User: What surface does this minibinder cover on the Sigma-E family RNA polymerase sigma-70 factor from Actinomycetes?

Target: MRDRADFERYVGERAPRLLRTAYLLCRDWATAEDLVQTALAKAWTAWRRVGANPDPYVYRILTNTHASWGRRRWRGEVPTGELPDTPQPSDPEARLSTRDALRTALTALPARQRAVIVLRYFEDLPDAAIGEILGCSVATVRSQASRALAKLRLDPAAKSAVNTGS

Starting binder: MKKSRKRSVKKIERALESFAKSLPDEDPIEMFYIVFIYAIIMMSFSPDGDDDPPLDKEVKKVLKKIFKKYFP

Backbone model:
């Protein structure tokens, strides 16, 4: 059986990257920590059955758990889609405003589109692997990525960020 | 290899570095999130409007370089 030492080595090597991936999905560090802990606990339960590369299995748990938490959190409510009402904590007006707008751009994406962008560009996974993780076709991965990028291009905050990047 | 695409990638890389330097000194994880989103957005736009857009592998290479520099 794959043993406890093997699992502990995997966790030590991968937990920091998993946390960054979870943070990109959740935007909240406490939620990201909870997500990774839950995914690793579930992976431990099945550790004996995991193949030579645990990553696809662990990422599947991570993304499925995140999607499940999103459904429960927003069940029966209309998603706002708007920025949280934050009293103005800012000051160098342009930089802080652009930063806040960028923070919300990714969270405005549907959870699956966000996952595709994160897995493709942060985890550097091929679309076939992303499809296996998310339980969808390569064509679906590509269409979700295309829709996500199109939304980011049309976001007024994103256009402002590009213009100020000069 | 296409010269116009290489110039476009280099312009985007410079813009990302300039943006990362302009951010306030804050929590590194927050800076990581902001830089990642900015990079994705920049790769969605052609800087000159008439150059070939970067390939996904070129986007990933620029991201790895920036993340290694600012988030070791």
């Amino acid at each position: 059986m794959r043993d406890r030492a093997d699992f502990e080595r995997y966790v030590g090597e991968r937990a920091p990257r998993l946390l960054r991936t979870a943070y990109l999905l959740c935007r909240d560090w406490a939620t990201a920590e909870d997500l990774v802990q839950t995914a690793l606990a579930k992976a431990w339960t099945a550790w004996r059955r995991v193949g030579a590369n645990p990553d696809p299995y662990v990422y599947r748990i991570l993304t499925n758990t995140h999607a499940s938490w999103g459904r429960r959190r927003w069940r029966g409510e209309v998603p706002t889609g708007e920025l949280p009402d934050t009293p103005q904590p800012s000051d160098p007006e342009a930089r802080l405003s652009t930063r806040d707008a960028l923070r919300t751009a990714l969270t405005a994406l549907p959870a699956r589109q966000r996952a595709v962008i994160v897995l493709r560009y942060f985890e550097d996974l091929p679309d076939a692997a992303i499809g296996e993780i998310l339980g969808c076709s390569v064509a679906t991965v590509r269409s979700q990525a295309s829709r996500a990028l199109a939304k980011l291009r049309l976001d007024p905050a994103a256009k402002s960020a590009v213009n100020t990047g000069s | 290899m296409k010269k116009s695409r290489k110039r476009s990638v280099k312009k985007i890389e410079r813009a990302l570095e300039s943006f990362a330097k302009s951010l306030p000194d804050e929590d590194p994880i927050e800076m990581f999130y902001i830089v990642f989103i900015y990079a994705i957005i920049m790769m969605s736009f052609s800087p000159d409007g008439d150059d070939d857009p970067p390939l996904d592998k070129e986007v990933k290479k620029v991201l790895k370089k920036i993340f290694k520099k600012y988030f070791p």

Expert: A mostly helical, hydrophobic surface, including target Leu24, Leu102, Leu106, Tyr121 and Phe122, bordered by arginines. The binder's second helix supplies most contacts. All structures and binding outcomes here are computed, not measured.

User: Each step mutates the template, the best binder so far. What do Glu30Gln and Tyr33Phe do?

Expert: The pair ranks worse, with no reliable placement on the target. Glu30 loses the charge that pairs with target Arg103, and Tyr33 the hydroxyl that can hydrogen-bond to that arginine's backbone. Either loss could matter.

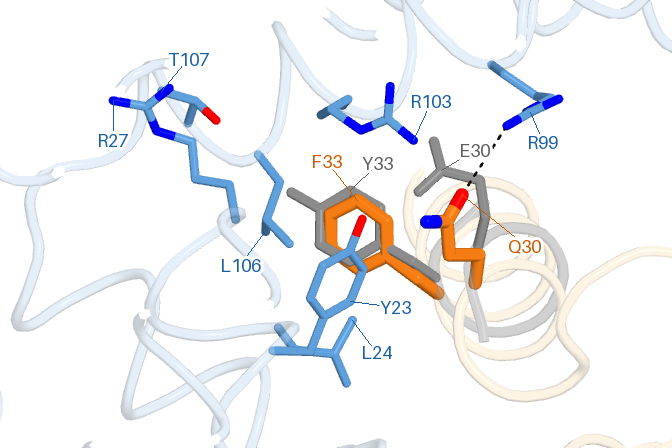
Glu30Gln and Tyr33Phe near target Tyr23 and Arg103, with old side chains gray, new ones orange and target residues blue. These views use one predicted model apiece and draw its polar contacts as dashes; the description keeps to bonds found in a majority of the models.

User: What about Pro24Lys, Glu30Leu and Ile34Arg?

Expert: They score far below the template, and the binding geometry is uncertain. Pro24 has no lasting contact, but the other mutations remove an acid and add a positive charge beside target Arg103, which suggests repulsion.

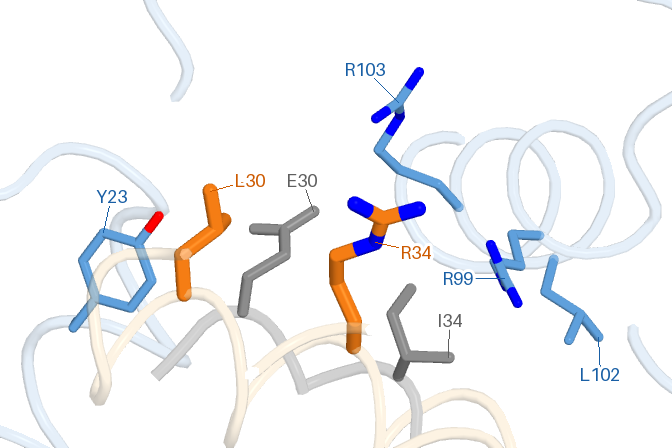
Ile34Arg and Glu30Leu near target Arg99 and Arg103.

User: And Ala15Tyr, Ile40Tyr and Asp56Gln?

Expert: They come out behind in the prediction, without a trustworthy pose. Ala15 makes no regular contact. Tyrosine may crowd Ile40's place against target Ile117 and Tyr121, while glutamine cannot keep Asp56's salt bridge to target Arg120.

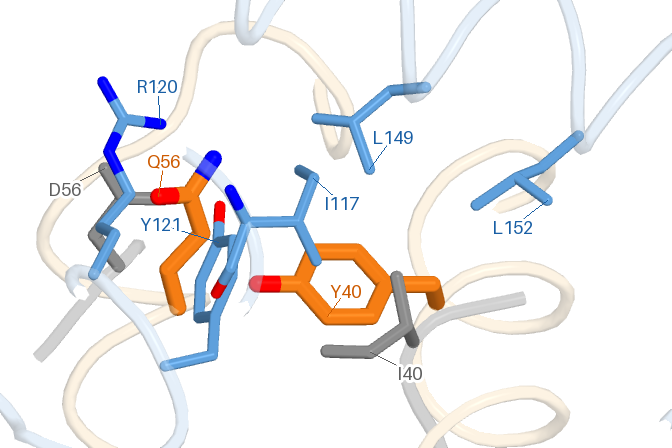
Ile40Tyr and Asp56Gln, overlaid on the earlier pose, near target Ile117, Arg120 and Tyr121.

User: How do Ser22Glu and Ile37Tyr fare?

Expert: This variant ranks worse and cannot be placed reliably. Ser22 bonds to target Arg95 through the backbone, while Ile37 rests against target Leu102 and Leu106, where tyrosine may be too bulky.

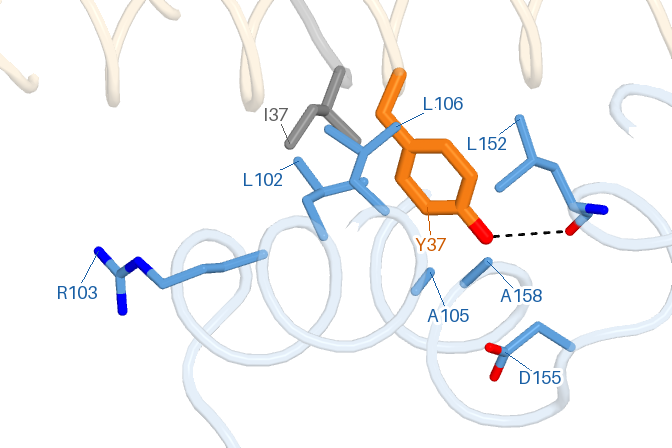
Ile37Tyr near target Leu102 and Leu106.

User: Next, Pro24Leu, Phe36Leu and Ile37Trp?

Expert: These score below the template, with the pose unresolved. Phe36 fills a hydrophobic patch spanning target Leu24, Ile117, Val118, Tyr121 and Phe122. Leucine may underfill it, and tryptophan may crowd Ile37's neighboring site.

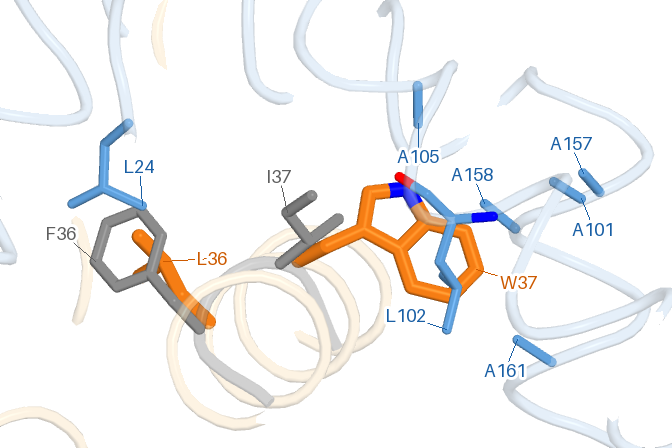
Ile37Trp and Phe36Leu, overlaid on the earlier pose, near target Leu24 and Leu102.

User: What happens with Glu26Arg, Ser44Glu and Leu63Ile?

Expert: The combination ranks worse and has no dependable pose. Arginine replaces Glu26's salt bridge to target Arg99 with like charges, a plausible cost. Ser44 touches target Arg153 and Leu63 touches target Tyr121, so those changes could also contribute.

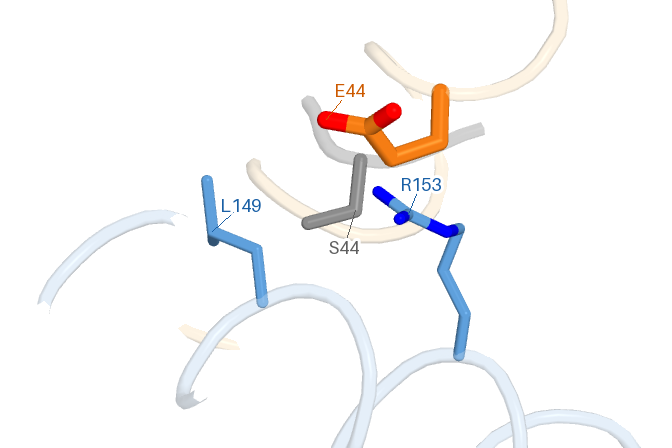
Ser44Glu near target Leu149 and Arg153.

User: And Ile34Asp alone?

Expert: It comes out ahead in the prediction and becomes the template. Isoleucine lies against target Arg99, Leu102 and Arg103; aspartate gives up the leucine but forms salt bridges with both arginines. Binder Leu23 and Met43 gain contacts, while Tyr33 loses its hydrogen bond. Matching the local charge appears to outweigh the losses.

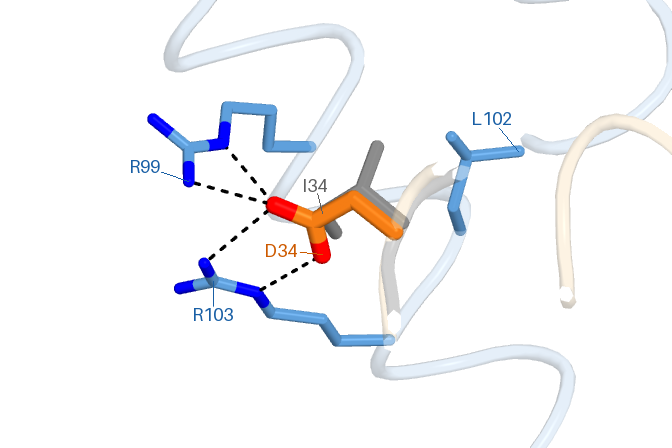
Ile34Asp near target Arg99, Leu102 and Arg103.

User: What about Phe19Ser, Glu26Val and Phe71Tyr?

Expert: They rank far worse, leaving the placement uncertain. Serine removes the ring covering target Leu102, a possible cause. In this template Glu26 has no persistent contact, and Phe71 makes a backbone hydrogen bond to target Arg20.

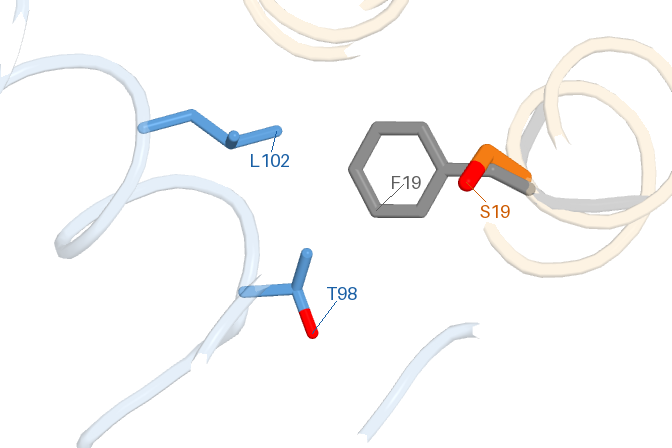
Phe19Ser near target Thr98 and Leu102.

User: How about Asp34Asn, Tyr38Glu and Asp56Tyr?

Expert: The variant scores far below the template, with no convincing pose. It removes the acids pairing with target Arg99, Arg103 and Arg120, and puts a charge where Tyr38 meets hydrophobic target Leu102. Each could hurt.

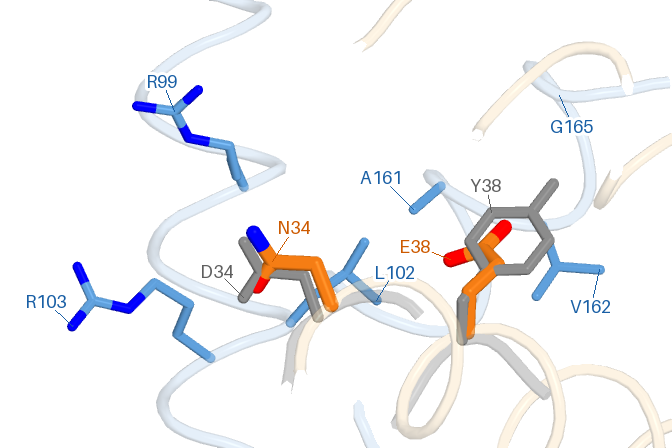
Asp34Asn and Tyr38Glu near target Arg99, Leu102 and Arg103.

User: What do Pro24Glu, Ile29Leu and Asp56Glu do?

Expert: Together they rank better and are carried forward. Glu24 holds no stable contact, and Leu29 keeps isoleucine's partners, target Tyr23 and Trp29. The longer Glu56 retains the bridge to target Arg120 and adds a hydrogen bond to target Tyr121. Binder Glu30 also gains a bridge to target Arg27. No single mutation can be credited.

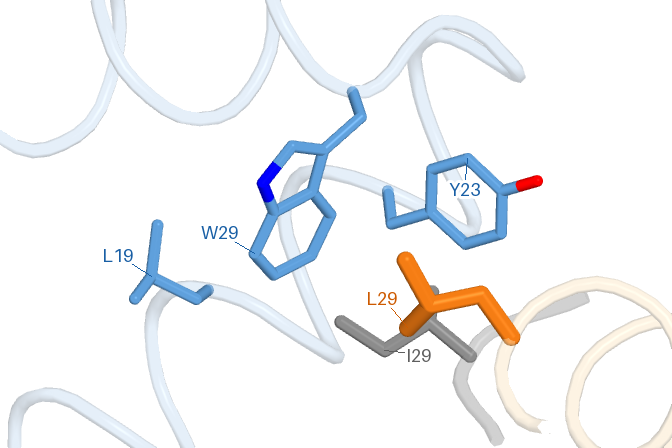
Ile29Leu near target Tyr23 and Trp29.

User: And Tyr33Leu?

Expert: It comes out behind in the prediction. Leucine still touches target Tyr23 and Leu24 but loses Arg27, Arg103 and Leu106. The larger ring seems necessary to span these helices.

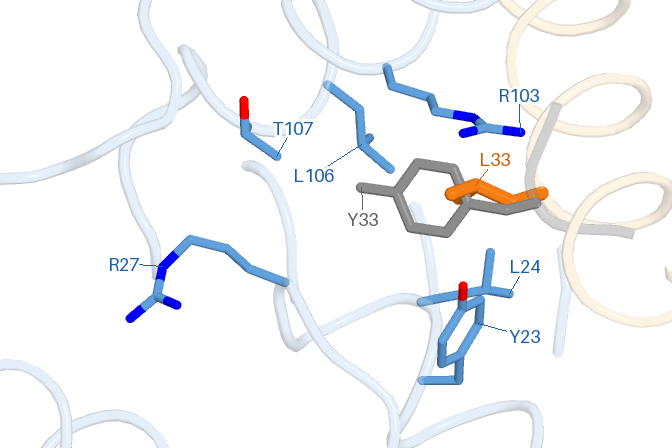
Tyr33Leu among target Tyr23, Leu24, Arg27, Arg103 and Leu106.

User: What does Phe71Asp do?

Expert: It scores below the template. Aspartate trades packing against target Arg20 for a salt bridge, but binder Phe32 loses target Leu24 and Phe122, and Glu30 loses its bridge to target Arg27. The new charge pair apparently cannot compensate.

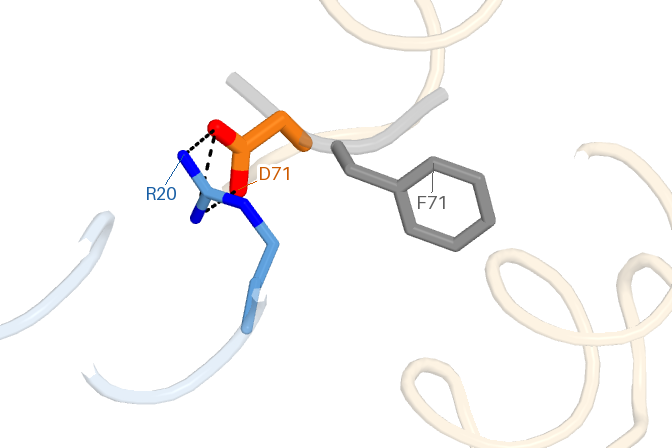
Phe71Asp beside target Arg20.

User: How does Ser22Trp fare?

Expert: It ranks worse. Tryptophan keeps the backbone hydrogen bond to target Arg95 and adds packing against target Ala94, Arg95 and Thr98. The contacts do not explain this result.

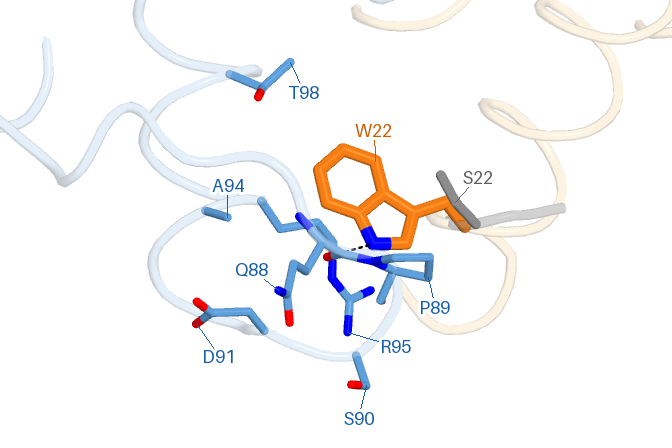
Ser22Trp near target Ala94, Arg95 and Thr98.

User: What about Asp34Glu, Met43Trp and Glu56Trp?

Expert: They come out far behind in the prediction. Glu34 bridges to target Arg99 but no longer Arg103. Trp56 still touches target Tyr121 but loses both that hydrogen bond and the bridge to target Arg120. Trp43 adds target Leu149, while binder Phe32, Tyr33 and Phe36 each shed packing. Lost charge pairing and a disturbed fit may both contribute.

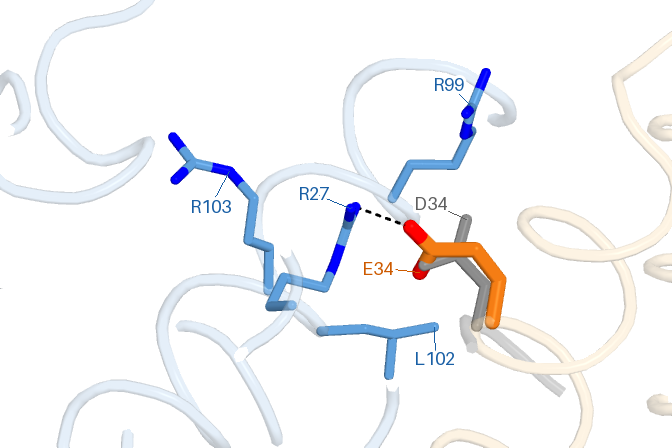
Asp34Glu near target Arg99 and Arg103.

User: And Glu26Leu?

Expert: It scores below the template. Leucine stays against target Arg99 but forfeits the salt bridges to that residue and target Arg95. Although binder Asp25 picks up Arg95, this loop position seems to prefer an acid.

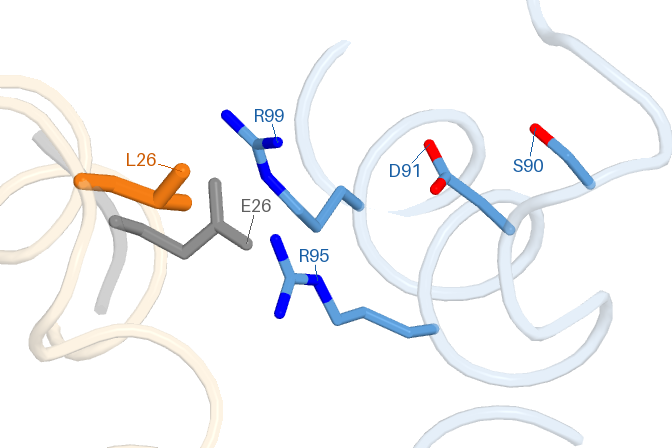
Glu26Leu near target Arg95 and Arg99.

User: What happens with Ser44Ala and Phe45Val?

Expert: The pair ranks better and is kept. Ala44 still touches target Leu149 but loses a backbone hydrogen bond to target Arg153. Val45 keeps target Arg153 and Lys159 while losing Val162. These losses do not explain the gain, though alanine's preference for helices might help.

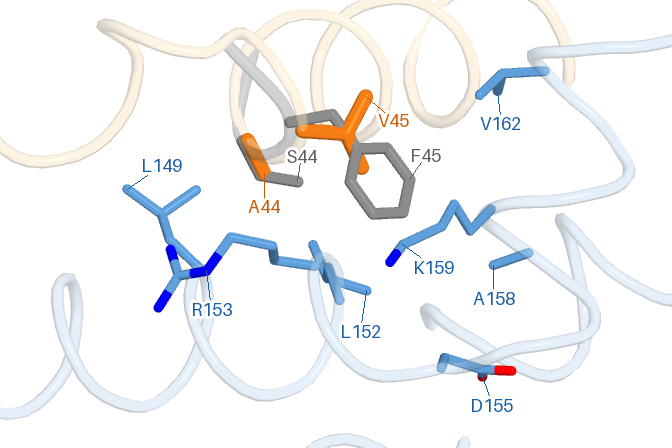
Ser44Ala and Phe45Val near target Leu149, Arg153, Lys159 and Val162.

User: Which design is best overall?

Expert: This one, carrying Pro24Glu, Ile29Leu, Ile34Asp, Ser44Ala, Phe45Val and Asp56Glu. It ranks far better than the start, and its interface is predicted with confidence.

Final binder: MKKSRKRSVKKIERALESFAKSLEDEDPLEMFYDVFIYAIIMMAVSPDGDDDPPLEKEVKKVLKKIFKKYFP

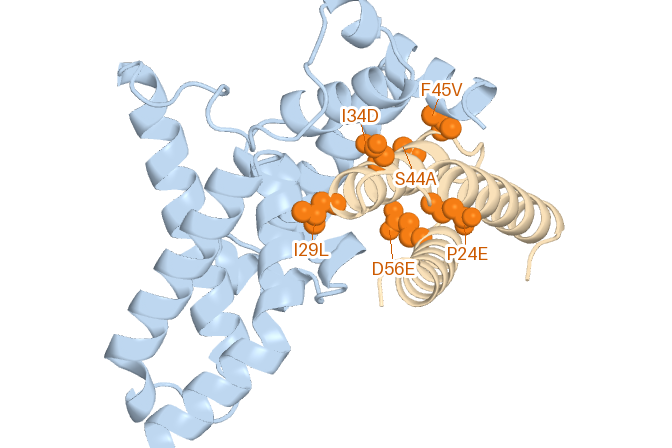
The final complex, with the target pale blue, the binder pale orange and side chains that differ from the start as orange spheres.

User: So what does this target want from a binder?

Expert: The predictions favor a hydrophobic helix flanked by well-placed acids. Binder Phe32, Tyr33 and Phe36 cover the patch around target Leu24, with Ile37 against target Leu102 and Leu106, and Ile40 against target Ile117 and Tyr121. Among these, only Tyr33 is tested alone, and it beats leucine.

The clearest gain is binder Asp34 between target Arg99 and Arg103, supported by Glu26 and Glu30. Binder Glu56 pairs with target Arg120, and Lys60 and Lys64 with target Asp124. Small residues at binder positions 44 and 45 work well together.

The predictions argue against removing those acids, facing target arginines with positive charges, shrinking the central aromatics or enlarging Ile37 and Ile40, though much of that evidence comes from combined mutations. Extra contacts alone are not enough, as tryptophan at binder position 22 and aspartate at 71 show.